# Mutations in a nanobody modelled against a Porphyromonas stress-response A/B barrel protein

Target sequence: MALKHYVLFGFQTEISEEKKRGLLKDIQKDFHNLPEQIVELQDLRIEININPNEQYDFILIATVADLSALSIYAKHEAHQILVQKYIKPYCSLRACVDTQE

Starting nanobody (VHH) sequence: QVQLQESGGGLVQPGGSLRLSCSASGSNFSDLNMGWYRQALGKQRELVANILINDETRYIDSVKGRFTISRDNAKNMVYLQMNSLKPEDTAVYFCNARDNDFDRGNRVYEYWGQGTQVTVSS

Folding the sequences together gives this model.
Amino acid sequence: MALKHYVLFGFQTEISEEKKRGLLKDIQKDFHNLPEQIVELQDLRIEININPNEQYDFILIATVADLSALSIYAKHEAHQILVQKYIKPYCSLRACVDTQE
Amino acid sequence: QVQLQESGGGLVQPGGSLRLSCSASGSNFSDLNMGWYRQALGKQRELVANILINDETRYIDSVKGRFTISRDNAKNMVYLQMNSLKPEDTAVYFCNARDNDFDRGNRVYEYWGQGTQVTVSS
Repeated sequence: MALKHYVLFGFQTEISEEKKRGLLKDIQKDFHNLPEQIVELQDLRIEININPNEQYDFILIATVADLSALSIYAKHEAHQILVQKYIKPYCSLRACVDTQE
Repeated sequence: QVQLQESGGGLVQPGGSLRLSCSASGSNFSDLNMGWYRQALGKQRELVANILINDETRYIDSVKGRFTISRDNAKNMVYLQMNSLKPEDTAVYFCNARDNDFDRGNRVYEYWGQGTQVTVSS
């Protein structure tokens, strides 16, 4: 049994397309490393929106064992560093759903 | 939750300067992205400048080199220094704050001041 944590993010409208592309590359790189730093995080993927008519820019898909593991991942220092670096300064939209098989 | 109060607007001649101030009350000021917007008569509100929690700044092209945004987290203040003012800068200027801490609030919160009038005419 695994819990999937899906989070859609959108950047602030004031950010240029060039800046968004740079941020997306850096976000993918840095978040890709989190499973090696957080034992409760089984997998993490960043997938980029390619449809210019949609307002979200990327999706984060995290796999954890359960809601307890999700909480540990969410509060983990390595995750919070990336939130402060990429999410809080630049993102203006968020939607989330948690599912379990 | 956050209250914003602008000051420093007024009437100035072309080429003059004004400094707008915005005081913020409420917790977590250092976690707020701050900005100045303006709305000229009959126009839509537009971004002028913003300053992010990491101190990164942005300006619209029409004000680059003339306007400077800054913040003082110890005083809960954000400023807009406006130099070389032109008649087209005439507008109501609004202070804006955005709280992008999704972990605590579940949503982005946005706050606006009441606005301060800037008039540039001879």

The target is a stress-response A/B barrel domain-containing protein from Porphyromonas, possibly represented here by a single domain. Numbering is sequential along each chain and follows no antibody scheme. All structures are modelled, so every effect on binding is a prediction and not a measurement.

The site spans two target loops, one carrying Glu14 and the other running from Lys88 to Cys91, with adjoining helices and a strand that begins at Ser92. At the start, the nanobody's CDR2 covers target Lys88, Pro89 and Tyr90 and forms a salt bridge with Lys19. Its CDR1 hydrogen-bonds to the Pro89 backbone, its CDR3 reaches the strand, and both framework and CDR3 meet Glu14. Each mutant is made from, and compared with, the best design so far, called the template.

## D31E

Making D31E leaves predicted binding about where it was. Binder Asp31, in CDR1, has no steady contact, whereas the longer glutamate forms a salt bridge with target Lys88. An exposed charge pair may barely repay the cost of displacing water and ordering two flexible side chains. The template is unchanged.

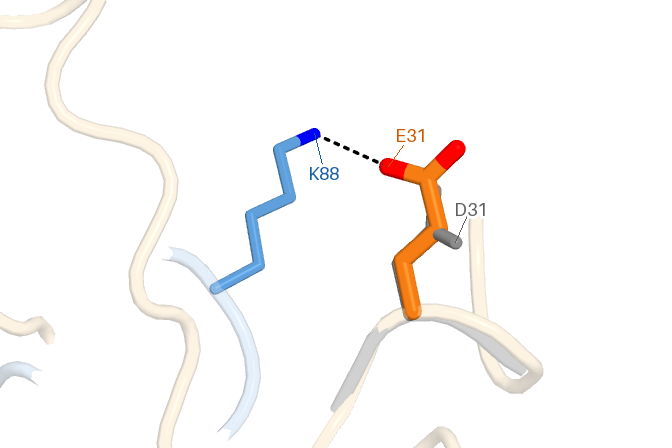
D31E beside target Lys88, with the old side chain in gray, the new one in orange and target residues in blue. Only one of the repeated predictions is pictured each time, with dashes for its possible hydrogen bonds; the text goes by what most predictions agree on, which may be fewer bonds.

## N100E

After N100E, modelled binding is reduced. In CDR3, Asn100 hydrogen-bonds to the backbone of target Lys88 and Cys91 and packs against Lys88; glutamate only grazes this loop. An amide can donate hydrogen bonds to backbone carbonyls and a carboxylate cannot, which plausibly explains the loss. Asparagine stays.

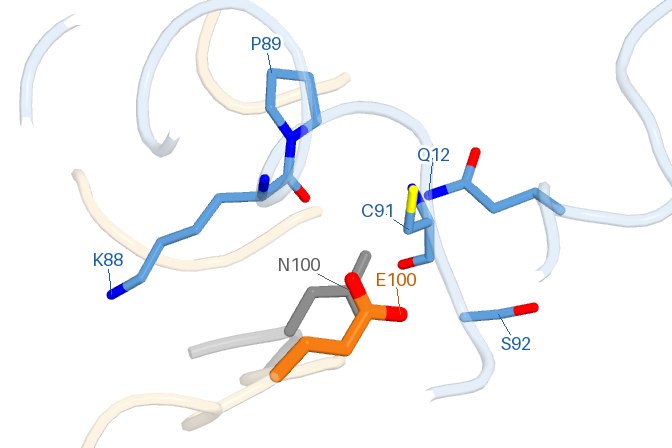
N100E with target Gln12, Lys88, Pro89, Cys91 and Ser92.

## I53H

For the I53H mutant, predicted binding deteriorates sharply. Ile53, in CDR2, rests against target Lys88 and Pro89, whose hydrocarbon portions suit an aliphatic partner. With histidine the model finds no reliable arrangement of the complex, so a poor fit of the polar ring can only be inferred. The mutation is dropped.

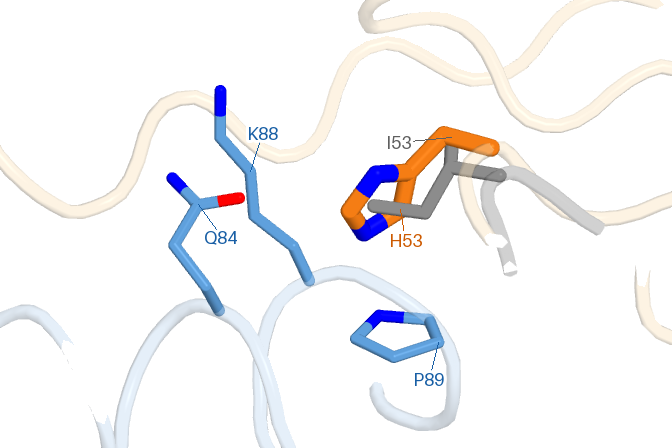
I53H with target Gln84, Lys88 and Pro89.

## D55G/D99T

For D55G/D99T, computed binding is stronger. Position 55, in CDR2, makes no steady contact as either residue. In CDR3, Thr99 gains a hydrogen bond to target Lys88 that Asp99 lacked. Binder Asp31 and Asn100 add contacts with Lys88, and Asn100 bonds to the target's Ile87 backbone, although binder Phe102 loses some packing.

Closer engagement of Lys88 may be responsible, but glycine could also ease the CDR2 turn, and neither mutation is tested alone. Both enter the template.

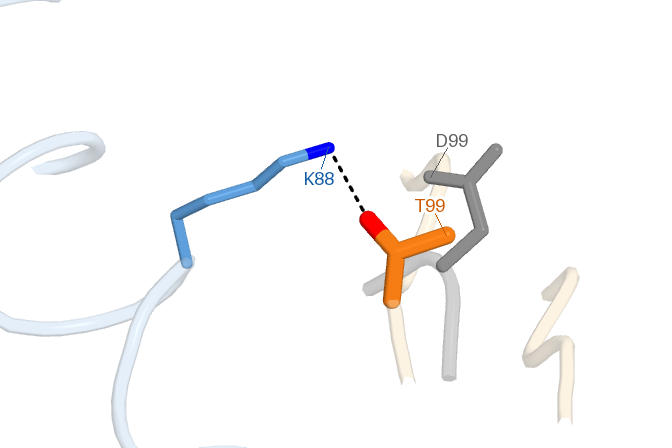
D99T beside target Lys88.

## R58I

With R58I, binding is predicted to get better. Arg58, in CDR2, hydrogen-bonds to target Gln12 and packs against Ile15. Isoleucine gives up the bond but packs against both Glu14 and Ile15, while binder Asn33 and Asn50 take over hydrogen bonding to Gln12. A compact hydrophobic side chain appears to suit this loop and leave Gln12 accessible to other partners. R58I joins the template.

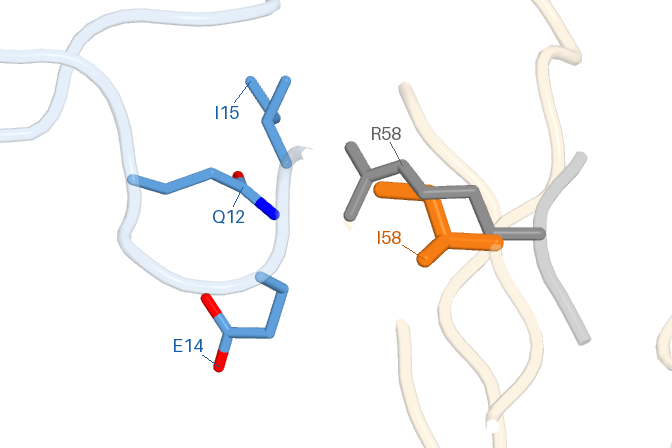
R58I with target Gln12, Glu14 and Ile15.

## N50A/F102G

N50A/F102G is a predicted regression from the template. In CDR2, alanine removes the hydrogen bond from Asn50 to target Gln12. In CDR3, glycine removes the ring of Phe102, which packs against target Phe9, Ile87, Cys91 and Arg94, and leaves only glancing contact. Binder Asp103 gains contacts with target Val83 and Arg94, perhaps a partial compensation. The lost ring is a likely cost, though the two effects cannot be separated, and neither mutation is kept.

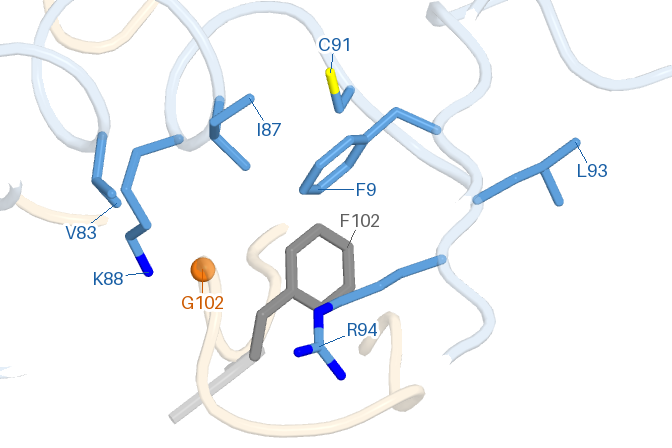
F102G with target Phe9, Val83, Ile87, Lys88, Cys91, Leu93 and Arg94.

## N33L

Making N33L lowers predicted binding markedly. Asn33, in CDR1, links the two target loops by hydrogen-bonding to Gln12 and the Pro89 backbone. Leucine is similar in size but can form neither bond, and it only brushes Gln12, which also loses its bond to binder Asn50. The position seems to need a well-placed polar group, and asparagine is retained.

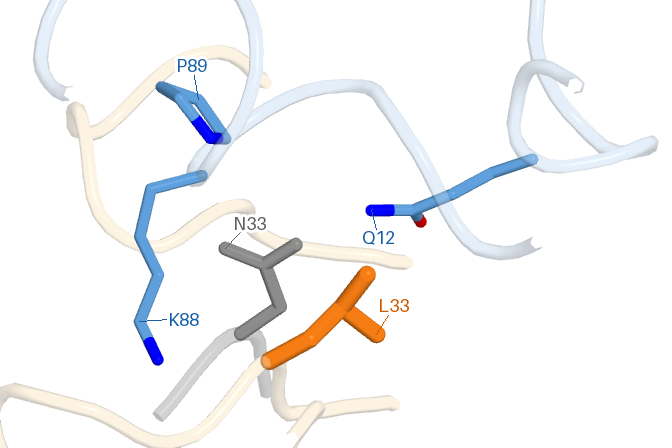
N33L with target Gln12, Lys88 and Pro89.

## L52M

After L52M, modelled binding is reduced. Leu52, in CDR2, packs against target Tyr90, and methionine does too, although the bond from binder Asn50 to target Gln12 disappears. The contacts explain little here; the branched, less flexible leucine may simply fit the aromatic ring better. The template stands.

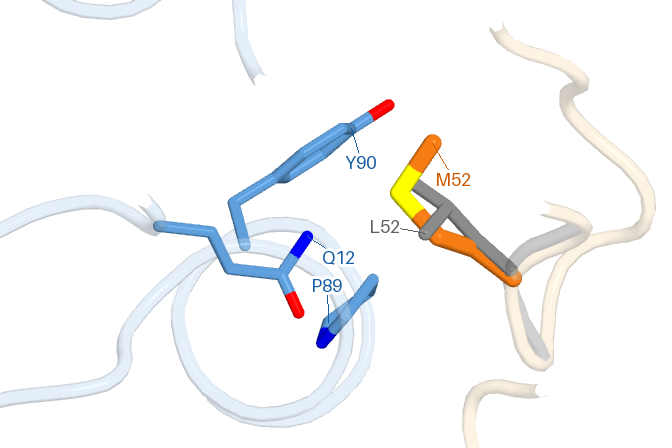
L52M with target Gln12, Pro89 and Tyr90.

## L52N

For the L52N mutant, predicted binding deteriorates severely. Asparagine packs against target Pro89 instead of Tyr90. Binder Asn33 exchanges its bonds to target Gln12 and Pro89 for one to the Lys88 backbone, and binder Asn50 also releases Gln12. Hydrophobic packing at position 52 thus seems to help hold the neighbouring polar groups in register. Leucine remains.

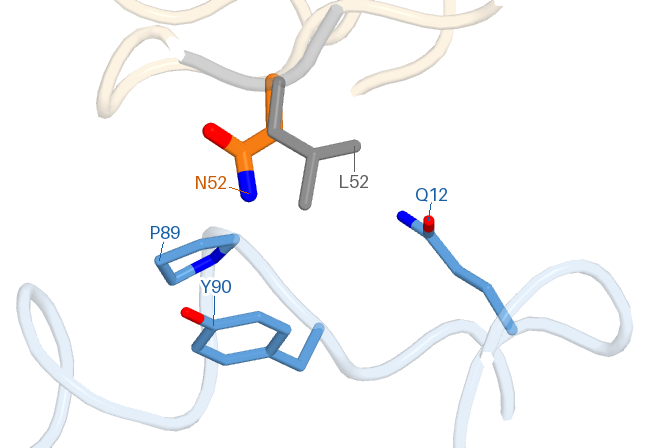
L52N with target Gln12, Pro89 and Tyr90.

## F102V

For F102V, computed binding is lower. Valine still packs against target Phe9 and Arg94, and adds contact with Ser92 and a hydrogen bond from its own backbone to Arg94. However, it no longer packs against Ile87 or Cys91, and binder Asn100 loses its hold on target Lys88. A small hydrophobic group apparently cannot span the surface that phenylalanine covers, and the mutant is set aside.

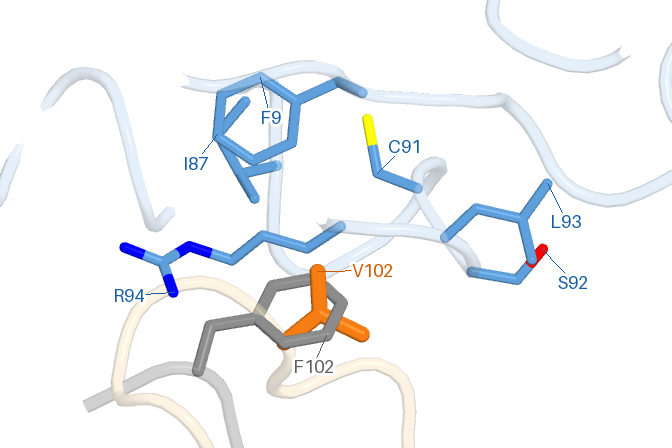
F102V with target Phe9, Ile87, Cys91, Ser92, Leu93 and Arg94.

## N106L

With N106L, binding is expected to get worse. Asn106, in CDR3, packs against target Arg94 and hydrogen-bonds to both its side chain and its backbone. Leucine preserves only the packing, and binder Asn100 loses a bond to target Lys88. This part of the strand seems to reward polar pairing as well as shape, so asparagine stays.

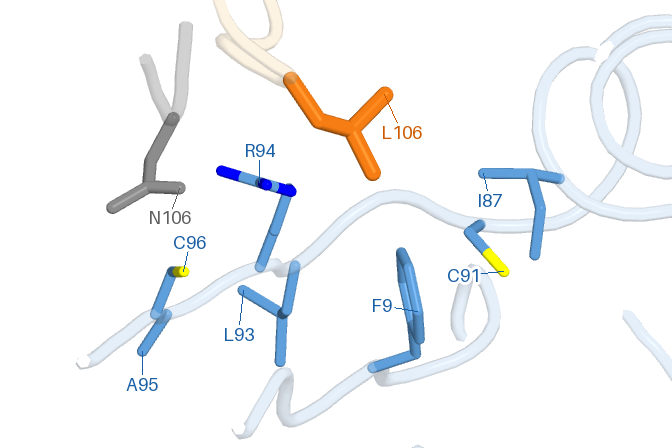
N106L with target Phe9, Ile87, Cys91 and Leu93 through Cys96.

## N50T

N50T brings essentially no predicted change from the template. Threonine loses the hydrogen bond from Asn50 to target Gln12 and makes no steady contact in its place. That bond therefore looks dispensable, which points to F102G as the likelier liability in N50A/F102G, although alanine itself is never tested alone. The template keeps Asn50.

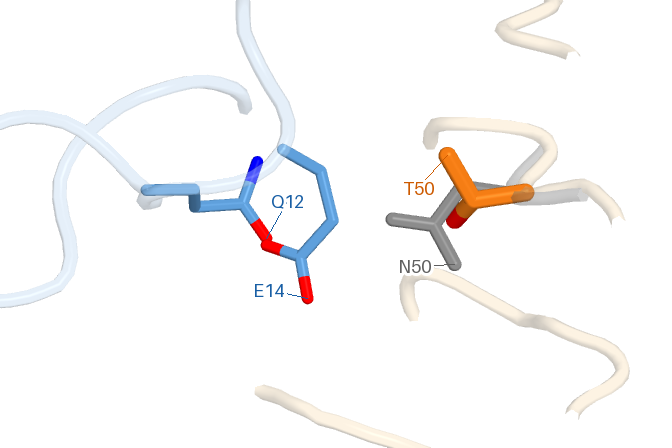
N50T with target Gln12 and Glu14.

## L52F/I58E

Making L52F/I58E lowers predicted binding substantially. Phe52 still packs against target Tyr90, but binder Glu56 no longer does. Glu58 gives up the packing of isoleucine on target Glu14 and Ile15 and barely reaches them, while binder Asn33 and Asn50 both release target Gln12. Crowding by the larger ring and repulsion between Glu58 and the target's Glu14 are both plausible, and either could dominate. Neither mutation is carried forward.

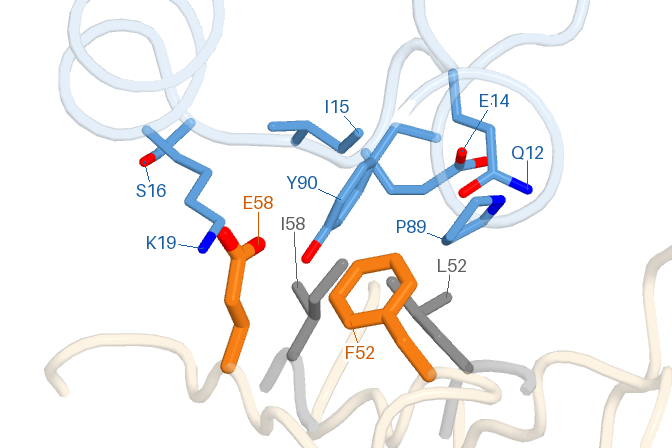
L52F/I58E with target Gln12, Glu14, Ile15, Ser16, Lys19, Pro89 and Tyr90.

## N50R/D103N

After N50R/D103N, modelled binding is reduced. Arg50 gives up the bond to target Gln12 and packs against Glu14 without forming a salt bridge, and binder Asn33 loses Gln12 too. Position 103, in CDR3, only skims target Gln80 as either residue. Since threonine is tolerated at 50, the bulk or charge of arginine is a likelier problem than the missing amide, though D103N may contribute. Both are dropped.

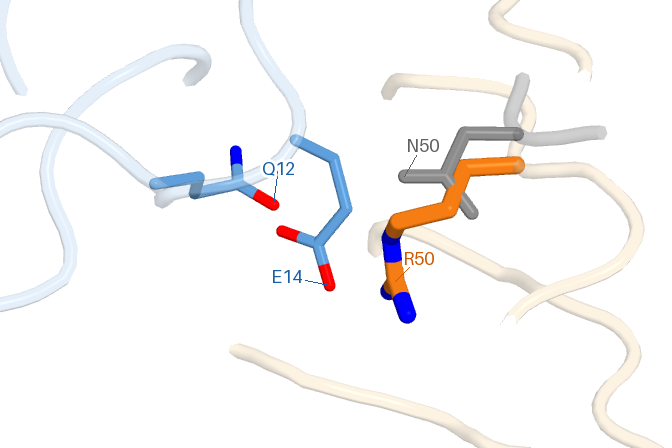
N50R with target Gln12 and Glu14.

## F102S

For the F102S mutant, predicted binding deteriorates greatly. Serine makes no steady contact where phenylalanine covers target Phe9, Ile87, Cys91 and Arg94, and binder Asn100 loses a backbone bond to target Lys88. All the smaller residues tried at 102 are consistent with a need for a large hydrophobic group. The milder penalty of the glycine-containing mutant may reflect its compensating contacts, so size alone does not set the order. Phe102 is retained.

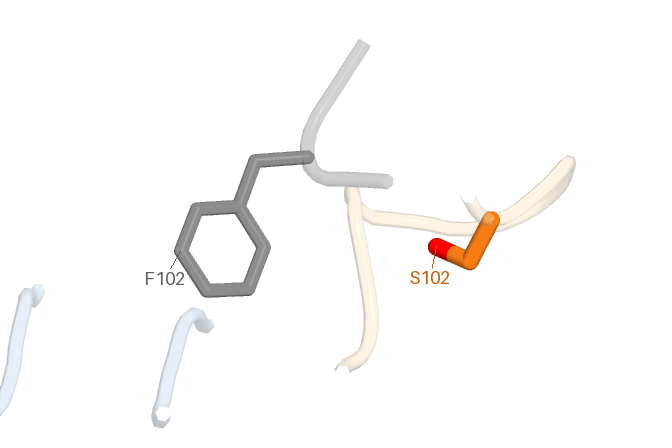
F102S, with the old binder superimposed on the new pose and no target residue near enough to be drawn.

## V108T

For V108T, computed binding is roughly steady. Val108, in CDR3, packs against target Ser92, whereas the similarly shaped but more polar threonine only just reaches it. The valine contact apparently contributes little, and the template is unchanged.

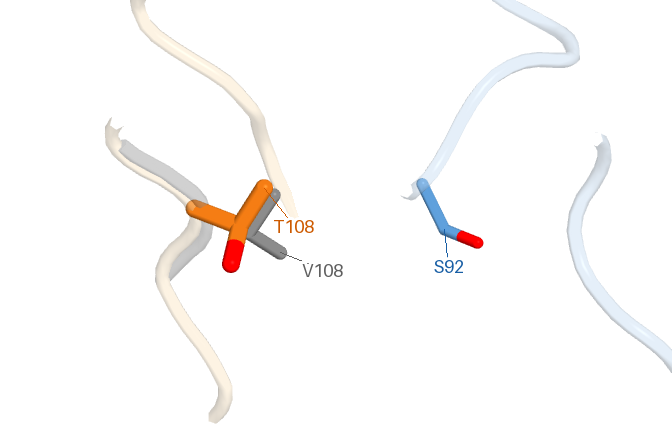
V108T beside target Ser92.

## N33R

With N33R, binding is predicted to get much worse. Arginine keeps the bonds to target Gln12 and the Pro89 backbone, adds bonds to the Lys88 and Cys91 backbone, and packs against Tyr90. Meanwhile, binder Asn100 loses its packing on Lys88 and its bond to that residue's backbone. The long side chain may be competing with CDR3 for the same loop, so its extra contacts come at a neighbour's expense. Asn33 stays.

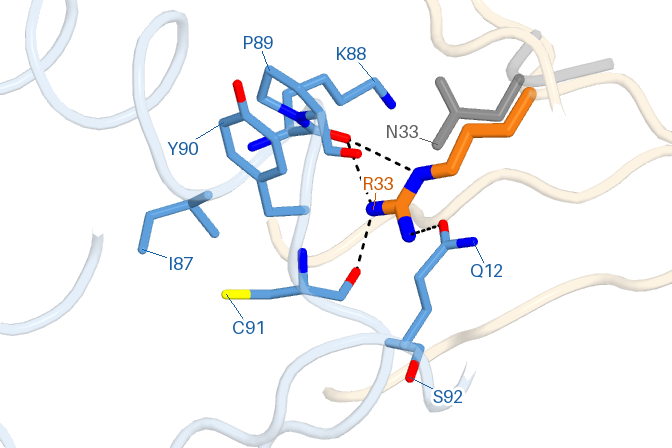
N33R with target Gln12 and Ile87 through Ser92.

## I53E/I58V

I53E/I58V is a large predicted regression from the template. Glu53 trades packing on target Lys88 and Pro89 for a salt bridge with Lys88, and the nanobody shifts on the target. Val58 now meets Pro89 and Tyr90 instead of Glu14 and Ile15. Binder Asn33 loses both its bonds, and framework Tyr37 switches its hydrogen bond from target Glu14 to Gln12. The result fits a need for nonpolar packing at 53, as I53H suggests, but I58V may share responsibility. Neither is kept.

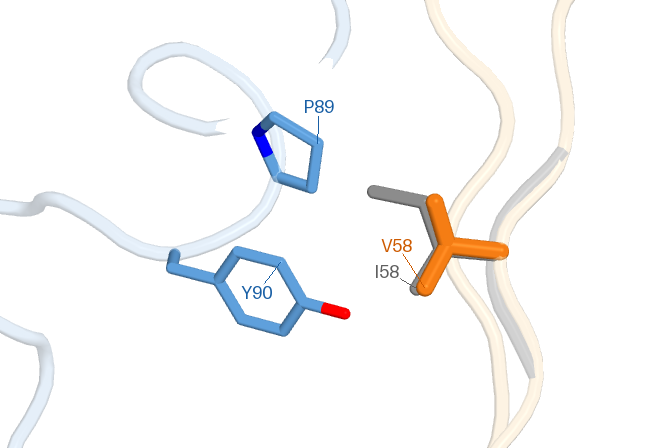
I58V with target Pro89 and Tyr90, the old binder superimposed on the new pose.

## V108L

Making V108L raises predicted binding. Leucine packs against target Ser92 as valine does, and the visible changes lie elsewhere in CDR3. Binder Phe102 gains packing on target Ser92 and Leu93 and a hydrogen bond from its backbone to Arg94, while binder Asn106 loses its bond to the Arg94 backbone. The longer side chain may seat the loop better along the strand, an effect not seen with valine-sized threonine. V108L enters the template.

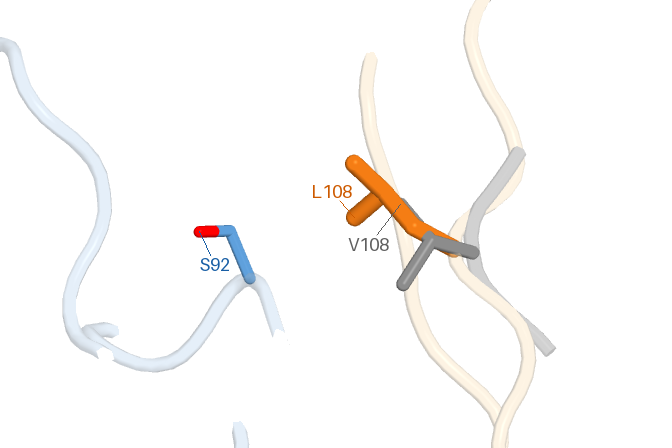
V108L beside target Ser92.

## The resulting design

The best design overall is D55G/R58I/D99T/V108L. Its interface is modelled with confidence, and it is predicted to bind far better than the starting nanobody.

Final sequence: QVQLQESGGGLVQPGGSLRLSCSASGSNFSDLNMGWYRQALGKQRELVANILINGETIYIDSVKGRFTISRDNAKNMVYLQMNSLKPEDTAVYFCNARTNDFDRGNRLYEYWGQGTQVTVSS

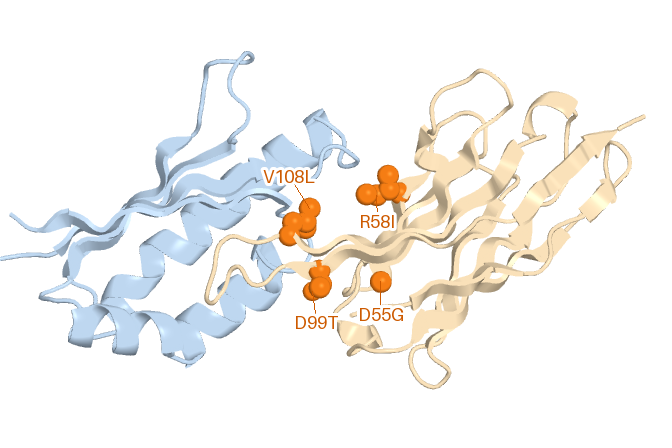
The whole final complex, with the target in pale blue, the binder in pale orange and side chains that differ from the start as orange spheres.

## What the target wants from a binder

The predictions favor compact amides facing the backbone of the target's Lys88 to Cys91 loop, supplied by binder Asn33 and Asn100, with Asn106 hydrogen-bonding to target Arg94. Around these they favor closely fitted hydrophobic groups from the binder: Leu52 on Tyr90, Ile53 on Lys88 and Pro89, Ile58 on Glu14 and Ile15, and Leu108 on Ser92. The large ring of binder Phe102 covers the target surface between Ile87 and Arg94.

Binder Gly55 and Thr99 are supported only as a pair. The salt bridges from binder Glu56 to target Lys19 and from binder Arg98 to target Glu14 are present at both start and finish, but their importance is untested. Glutamate at binder position 31 and threonine at 50 appear neutral.

The predictions argue against shrinking binder residue 102, placing polar side chains at 52 or 53, and replacing the asparagines at 33, 100 or 106 with hydrophobic or charged residues like those tried. They offer little reason to pursue a salt bridge to target Lys88 for its own sake, or to add contacts that displace those a neighbouring residue already makes.